# Designing a minibinder for a Bacteroidota four-helix bundle protein

A binder for this site must cover nonpolar side chains while accommodating the charged and polar groups among them, which are costly to bury without a partner. The target is a four-helix bundle protein from Bacteroidota, possibly one domain of it, and the binder is a helical minibinder of 88 residues. All structures and outcomes here are model predictions, not experimental results.

Target sequence: MEKIEFIKQFKNRTKKLSVDIILMYNTLKKTEATKVIGYQIIKSATSTAANYRASCISRSKKEFYSKISITVEEADETVFWLEILRDSELASRKIIDPLLKEAEEIVKVVSKARKNTSFD

Starting binder: SEQEKIAEELKEKLKEKAKEAMKDPDEEEALKKLLEAAEEMIEEARERGLTKRQIVNILFEVAFFAARKYPKRGTGIRAVLFFLLVEL

Predicted structure:
């Protein structure tokens, strides 16, 4: 994939992950456990997408670092909840594994951006 | 210092290349040219011993300069240049 195409698509990838997680939640048996986890993961996934989008329109280095830092935290939380769903067997590995792979890639990308802008 | 002079030189050169790139009426082609110019700047900066912090500062300063000068393309300009922060 051309680098410019990857850049254009990355914002869409964070949004797509949020949508895919909502669709995954719709397939789960609804228990008190899956409802609590579903609320948390949908919140963290959508926050990842929103804050990444905000970072793309930052008007200062400090603003970028603030928004990308939130993006990292929320993406990592999304990874955590996907791991919980997988390890508790509340969702099948067939459904979770692609979502987890995508969430981990998002964490990797945004973590590099945060690290490279963390100067005093 | 010599590195500060180099950093200023490369920053101004990239600003000029950004203005030249934005002359392309096709936004996608303009952004490709901007990306290429920024990647060349990063390689030259590394060869001439600039620190990562200096390169990051150039990318932000040029991104803000170009986005203010070409506001209709500002989102694309920032997206391209901020993404290069991943590669440093």
């Amino acid at each position: 994939m051309e680098k410019i195409e990857f850049i254009k698509q990355f914002k869409n990838r964070t949004k797509k992950l949020s949508v895919d997680i909502i669709l995954m939640y719709n397939t789960l048996k609804k228990t008190e456990a899956t409802k609590v986890i579903g609320y948390q993961i949908i919140k963290s996934a959508t926050s990842t997408a929103a804050n990444y989008r905000a970072s793309c329109i930052s008007r200062s280095k400090k603003e970028f670092y603030s928004k990308i830092s939130i993006t990292v935290e929320e993406a990592d939380e999304t990874v955590f909840w996907l791991e919980i769903l997988r390890d508790s067997e509340l969702a099948s590995r067939k459904i979770i594994d692609p979502l987890l792979k995508e969430a981990e890639e998002i964490v990797k990308v945004v973590s590099k951006a945060r690290k490279n802008t963390s100067f005093d | 210092s010599e590195q500060e002079k180099i950093a200023e030189e490369l920053k101004e050169k990239l600003k000029e290349k950004a203005k030249e790139a934005m002359k392309d009426p096709d936004e996608e082609e303009a952004l490709k040219k901007l990306l290429e110019a920024a990647e060349e700047m990063i390689e030259e900066a590394r060869e001439r011993g600039l620190t990562k912090r200096q390169i990051v500062n150039i990318l932000f300063e040029v991104a803000f300069f170009a986005a203010r000068k070409y506001p209709k393309r500002g989102t694309g300009i920032r997206a391209v240049l901020f993404f290069l922060l991943v590669e440093l």

Each step mutates the incumbent, the best design so far.

## The Cys56–Ser60 stretch and the target's helical face

Step 1 changes binder lysine 32 to glutamate, phenylalanine 64 to leucine and arginine 78 to glutamine. Predicted affinity increases greatly, and all three mutations are carried forward.

Arg78 rests against target Ile57. Gln78 keeps that contact, meets Cys56 and hydrogen-bonds to the backbone of Cys56 and Ser58, a role that suits an amide. Binder Leu64 still covers target Arg59 and Ser60, while Glu32 stays against target Ile4 but loses the salt bridge to Glu2. Binder Phe82 trades target Phe64 for Phe10, Tyr52 and Ile68. The new bonds and packing plausibly help, but no single mutation can be credited.

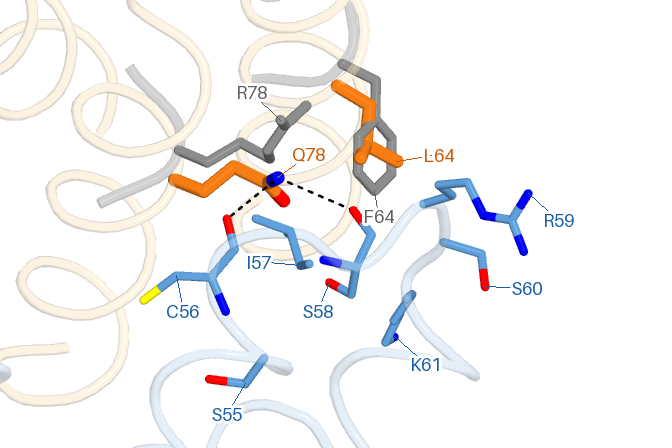
Arginine 78 to glutamine and phenylalanine 64 to leucine beside target Cys56–Ser60, with old side chains gray, new ones orange and target residues blue. Only one of the repeated predictions is pictured each time, with dashes for its possible hydrogen bonds; the description keeps to bonds found in a majority of the models.

Step 2 changes lysine 52 to serine, valine 80 to methionine and leucine 85 to asparagine. The variant is far inferior by the score and is discarded.

In the incumbent, Lys52 hydrogen-bonds to target Asn116, Val80 touches target Ile7, and Leu85 lies against target Phe64 and Ala113, with a backbone hydrogen bond to Asn116. The variant cannot be placed reliably. Serine may be too short to reach, and asparagine too polar for the leucine's site.

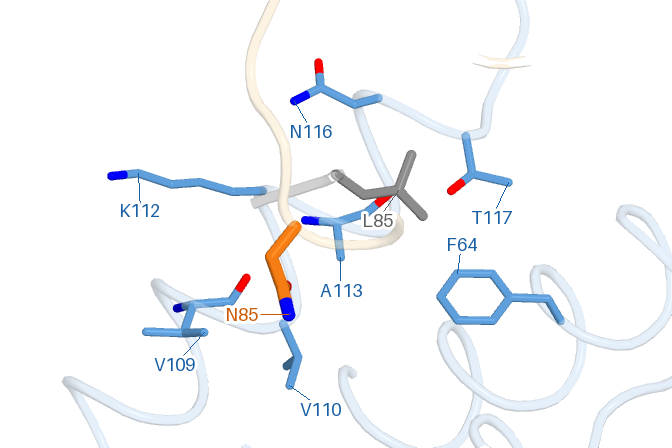
Leucine 85 to asparagine, overlaid on the earlier pose near target Phe64, Ala113 and Asn116.

Step 3 changes glutamate 32 to asparagine, phenylalanine 83 to tyrosine and valine 86 to leucine. Predicted affinity falls, so the incumbent stays.

Asn32 only grazes target Met1 and Ile4, and Tyr83 keeps the ring's contacts with target Lys3, Phe6 and Ile7. Where Val86 meets target Val109 and Lys112, Leu86 reaches Phe6, Val109 and Ala113 and forms a backbone hydrogen bond with Lys112. Looser packing at 32 or burial of the tyrosine hydroxyl may outweigh that wider reach.

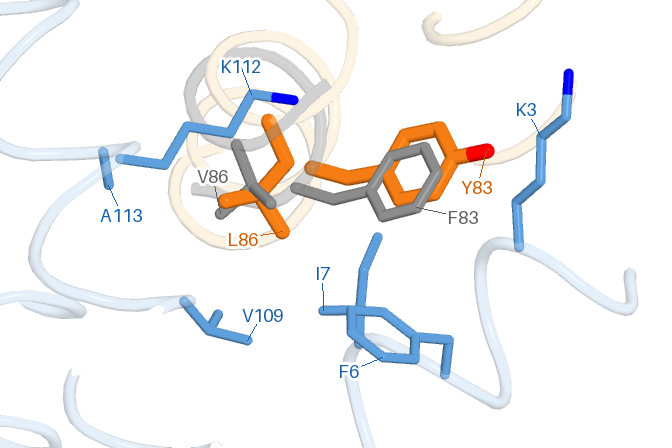
Valine 86 to leucine and phenylalanine 83 to tyrosine among target Phe6, Ile7, Val109 and Ala113.

## The target's termini and the binder's scaffold

Step 4 changes lysine 52 to aspartate. Predicted affinity decreases sharply, and lysine is retained.

The hydrogen bond to target Asn116 disappears, and Asp52 finds no lasting partner. A new backbone hydrogen bond between binder Val86 and target Lys112 does not compensate. The position appears to need a long hydrogen-bond donor, and an acid may also be repelled by nearby target Asp120.

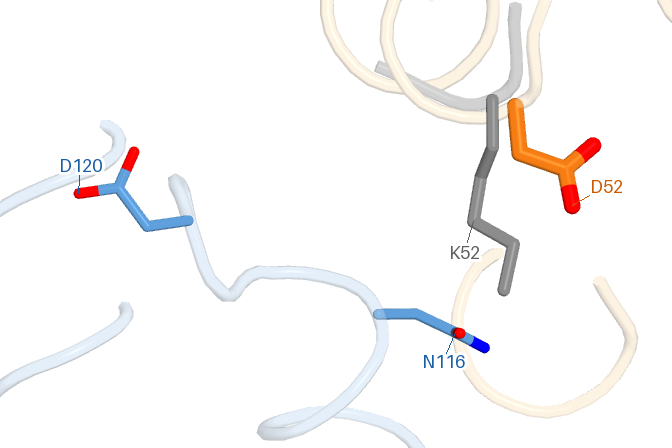
Lysine 52 to aspartate near target Asn116 and Asp120.

Step 5 changes leucine 35 to glutamate. By the score, this is far inferior to the incumbent.

Leu35 leans on target Lys3, whereas the variant has no dependable pose. Although glutamate could in principle pair with lysine, this contact probably relies on the lysine's hydrocarbon stem, which suits a nonpolar partner.

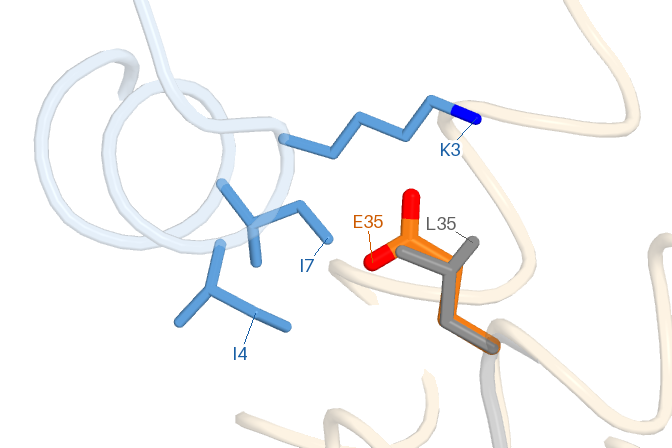
Leucine 35 to glutamate, overlaid on the earlier pose near target Lys3, Ile4 and Ile7.

Step 6 changes arginine 53 to lysine. Predicted affinity rises, and the mutation joins the incumbent.

Arg53 has no persistent target contact at this stage, while Lys53 brushes target Ser118 and Asp120. Its amine may sit more comfortably by this acidic tail, though such light contacts explain little.

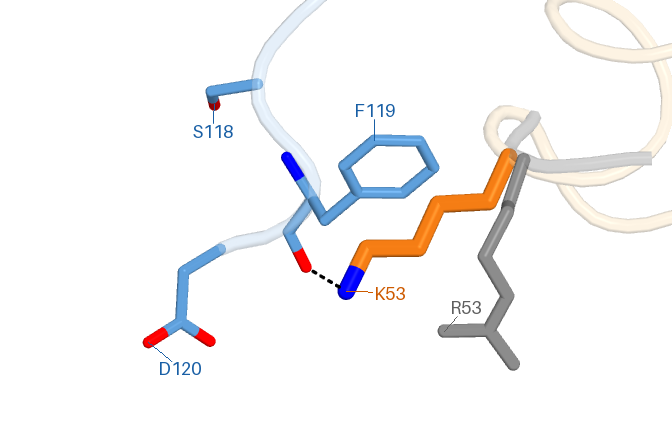
Arginine 53 to lysine beside target Ser118, Phe119 and Asp120.

Step 7 changes isoleucine 58 to valine. A large fall in predicted affinity leaves the incumbent in place.

Neither residue holds a target contact, yet the interface shifts. Binder Phe60 leaves target Thr117, Leu64 leaves target Ser60, and Gln78 loses its bond to the target Cys56 backbone. New packing forms on target Asn116, Ser60 and Cys56. The missing methyl group may alter how the binder's helices sit together.

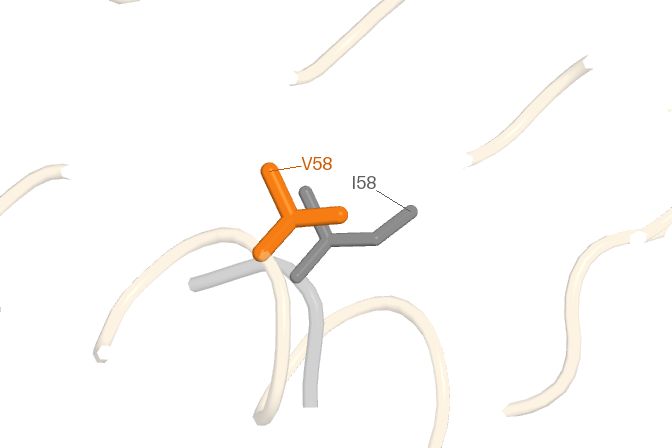
Isoleucine 58 to valine, with no target residue close enough to draw.

Step 8 changes lysine 13 to glutamate. Predicted affinity is essentially unchanged, and the mutation is not kept. Neither side chain, on binder helix 1, engages the target, which probably explains why reversing the charge matters so little.

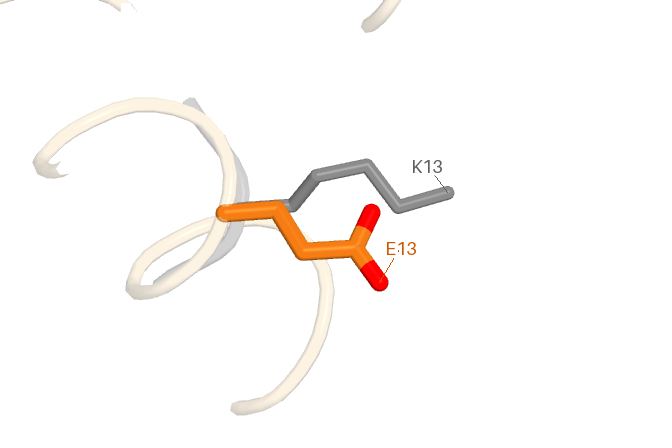
Lysine 13 to glutamate, with no target residue in drawing range.

## The contact face of binder helix 4

Step 9 changes glutamate 39 to tyrosine, lysine 52 to threonine and phenylalanine 82 to glutamine. Predicted affinity falls steeply, and none is kept.

In the incumbent, Glu39 forms a salt bridge with target Lys3, Lys52 bonds to target Asn116, and Phe82 nestles among target Phe10, Tyr52, Ile68, Val109, Val110 and Ala113. The variant's placement is uncertain. Glutamine seems ill suited to that nonpolar pocket, but any of the three mutations could contribute.

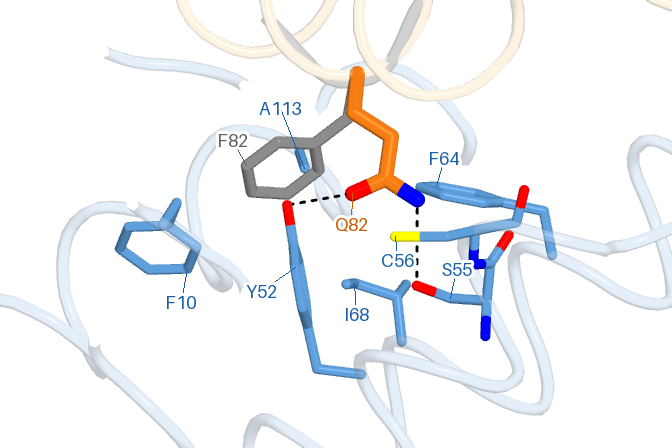
Phenylalanine 82 to glutamine among target Phe10, Tyr52, Phe64 and Ile68.

Step 10 changes glutamate 39 to aspartate, alanine 79 to aspartate and valine 86 to tryptophan. The result is far inferior by the score and is set aside.

No trustworthy complex emerges. Asp39 may be too short for the bridge to target Lys3, Asp79 puts charge where alanine skims target Ile7, and tryptophan may overfill the valine's place against target Val109.

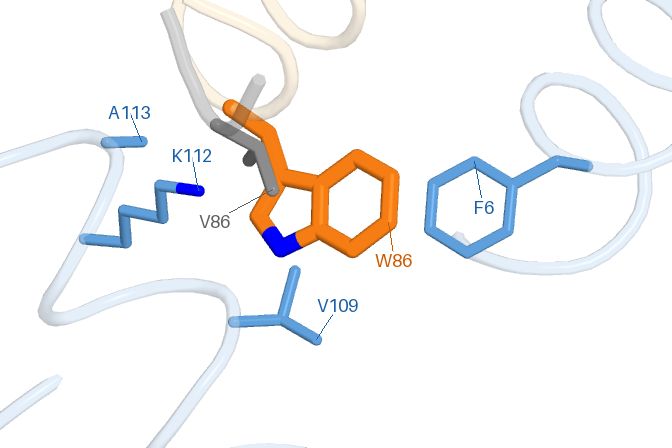
Valine 86 to tryptophan near target Phe6, Val109, Lys112 and Ala113.

Step 11 changes lysine 53 to aspartate, phenylalanine 82 to isoleucine and valine 86 to isoleucine. Predicted affinity decreases greatly, and the incumbent stands.

Ile82 touches target Cys56 and Phe64 instead of the pocket around Phe10 and Tyr52. Ile86 keeps target Val109, and Asp53 only grazes target Lys61 and Ser118. Hydrophobicity without the ring's reach may be insufficient at 82, although the charge reversal at 53 could also matter.

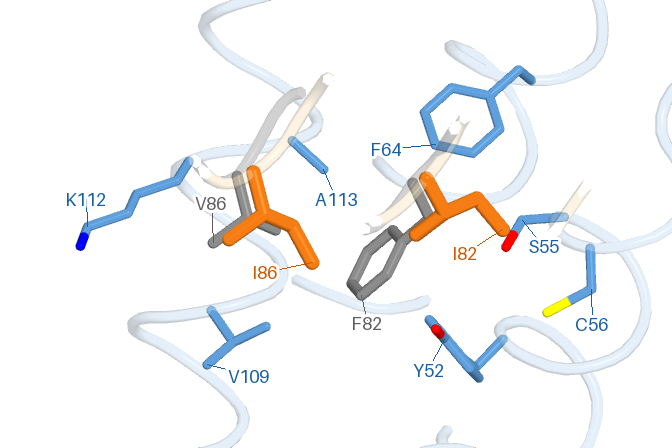
Phenylalanine 82 to isoleucine and valine 86 to isoleucine near target Cys56, Phe64 and Val109.

Step 12 changes threonine 51 to serine, phenylalanine 65 to tryptophan and threonine 75 to glutamate. The variant is superior by the score and becomes the incumbent.

Binder positions 51, in a loop, and 65, in helix 3, have no stable target contact before or after. Thr75 only brushes target Cys56 and Ile57, whereas Glu75 settles against Ile57 and forms a salt bridge with target Lys11. Binder Gln78 gains packing with target Ser58, and Phe82 with target Phe64. The charge pair is a plausible cause, but it is not tested alone.

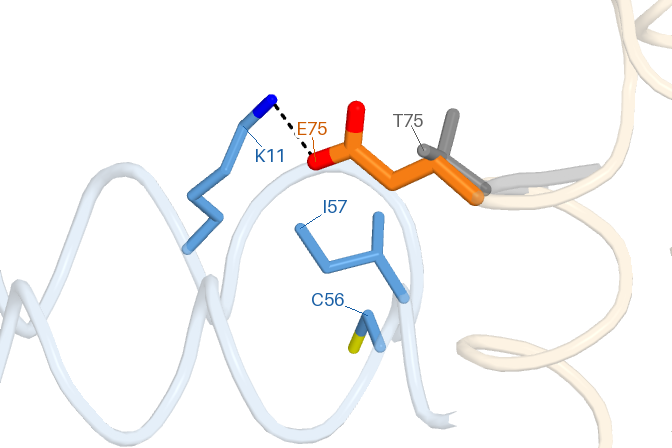
Threonine 75 to glutamate beside target Lys11, Cys56 and Ile57.

## The contact faces of binder helices 2 and 3

Step 13 changes leucine 35 to phenylalanine. Predicted affinity falls sharply, so leucine stays.

The ring keeps target Lys3 and adds Ile7, while binder Gln78 loses its packing against target Ser58. Together with step 5, this suggests that the position needs both nonpolar character and moderate size.

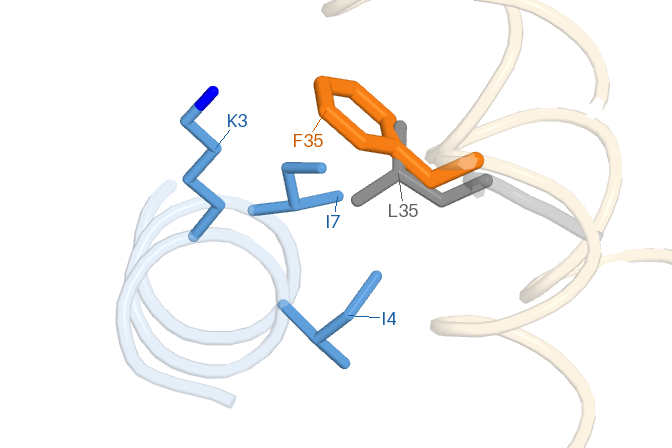
Leucine 35 to phenylalanine beside target Lys3, Ile4 and Ile7.

Step 14 changes valine 56 to histidine. This design is far inferior by the score and is dropped.

Val56 makes only glancing contact with target Lys61 and Asn116, yet the variant cannot be positioned with confidence. There may be no room for a larger, polar ring.

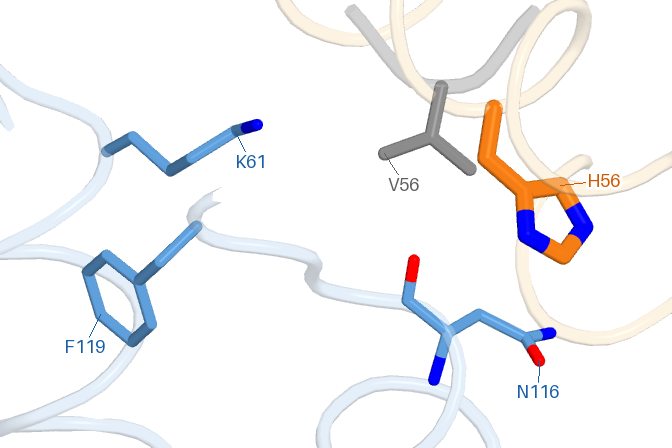
Valine 56 to histidine near target Lys61, Asn116 and Phe119.

Step 15 changes leucine 31 to proline. Predicted affinity decreases, and the incumbent is retained.

Pro31 sits against target Ile4, which leucine only skims, but binder Gln78 loses its packing with target Ile57 and Ser58 and its bond to the Ser58 backbone. Proline lacks the amide hydrogen used in helices, so distortion of helix 2 may spread across the interface.

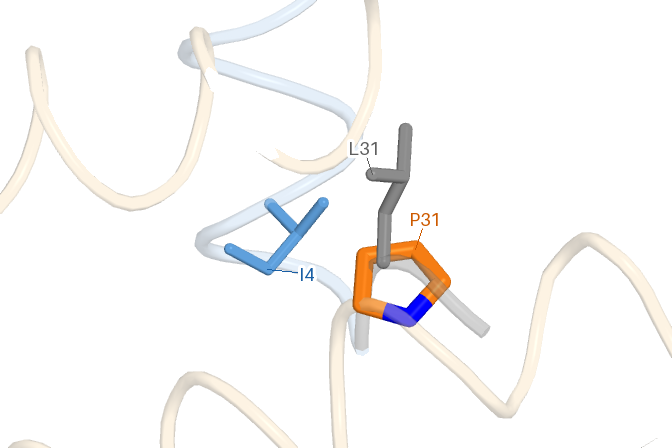
Leucine 31 to proline beside target Ile4.

Step 16 changes phenylalanine 60 to tyrosine, glutamate 75 to arginine and valine 86 to leucine. Predicted affinity falls far below the incumbent's.

Beforehand, binder Phe60 lies against target Lys61, Phe64 and Thr117, Glu75 pairs with target Lys11, and Val86 meets target Val109 and Lys112. The variant has no reliable pose. Arginine may repel Lys11 and the hydroxyl may be hard to bury. Leu86, as in step 3, cannot be judged separately.

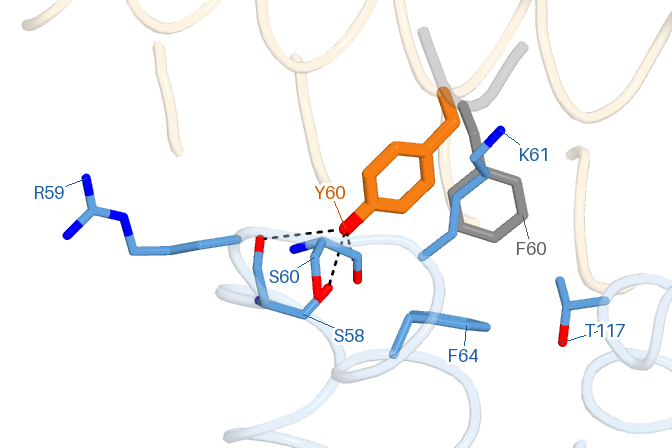
Phenylalanine 60 to tyrosine near target Lys61, Phe64 and Thr117.

## The whole interface

The best design combines the mutations of steps 1, 6 and 12. Its predicted affinity is far above that of the start, and its interface is modelled with confidence.

Final binder: SEQEKIAEELKEKLKEKAKEAMKDPDEEEALEKLLEAAEEMIEEARERGLSKKQIVNILFEVALWAARKYPKRGEGIQAVLFFLLVEL

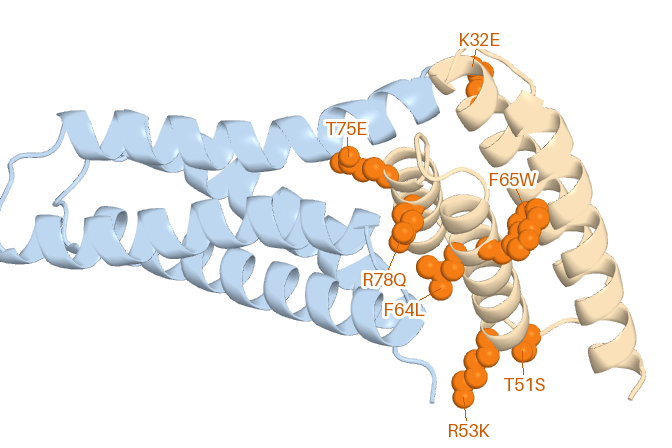
The final complex, with the target pale blue, the binder pale orange and side chains that differ from the start as orange spheres.

The predictions favor a nonpolar center on the binder: Phe82 in the target's Phe10–Tyr52–Ile68 pocket, supported by aromatic Phe60 and Phe83 and aliphatic Leu35, Leu64, Leu85 and Val86. Around it they favor matched polar groups, with Gln78 on the target backbone at Cys56 and Ser58, Lys52 at target Asn116, Asn57 at target Lys61, and Glu39 and Glu75 opposite target Lys3 and Lys11. Lysine is preferred to arginine at binder position 53.

Single mutations argue against glutamate or phenylalanine at binder position 35, aspartate at 52, histidine at 56, proline at 31, and trimming Ile58 despite its lack of target contact. Combined mutations suggest, less firmly, avoiding loss of the ring at 82, enlargement of Val86 and positive charge at 75.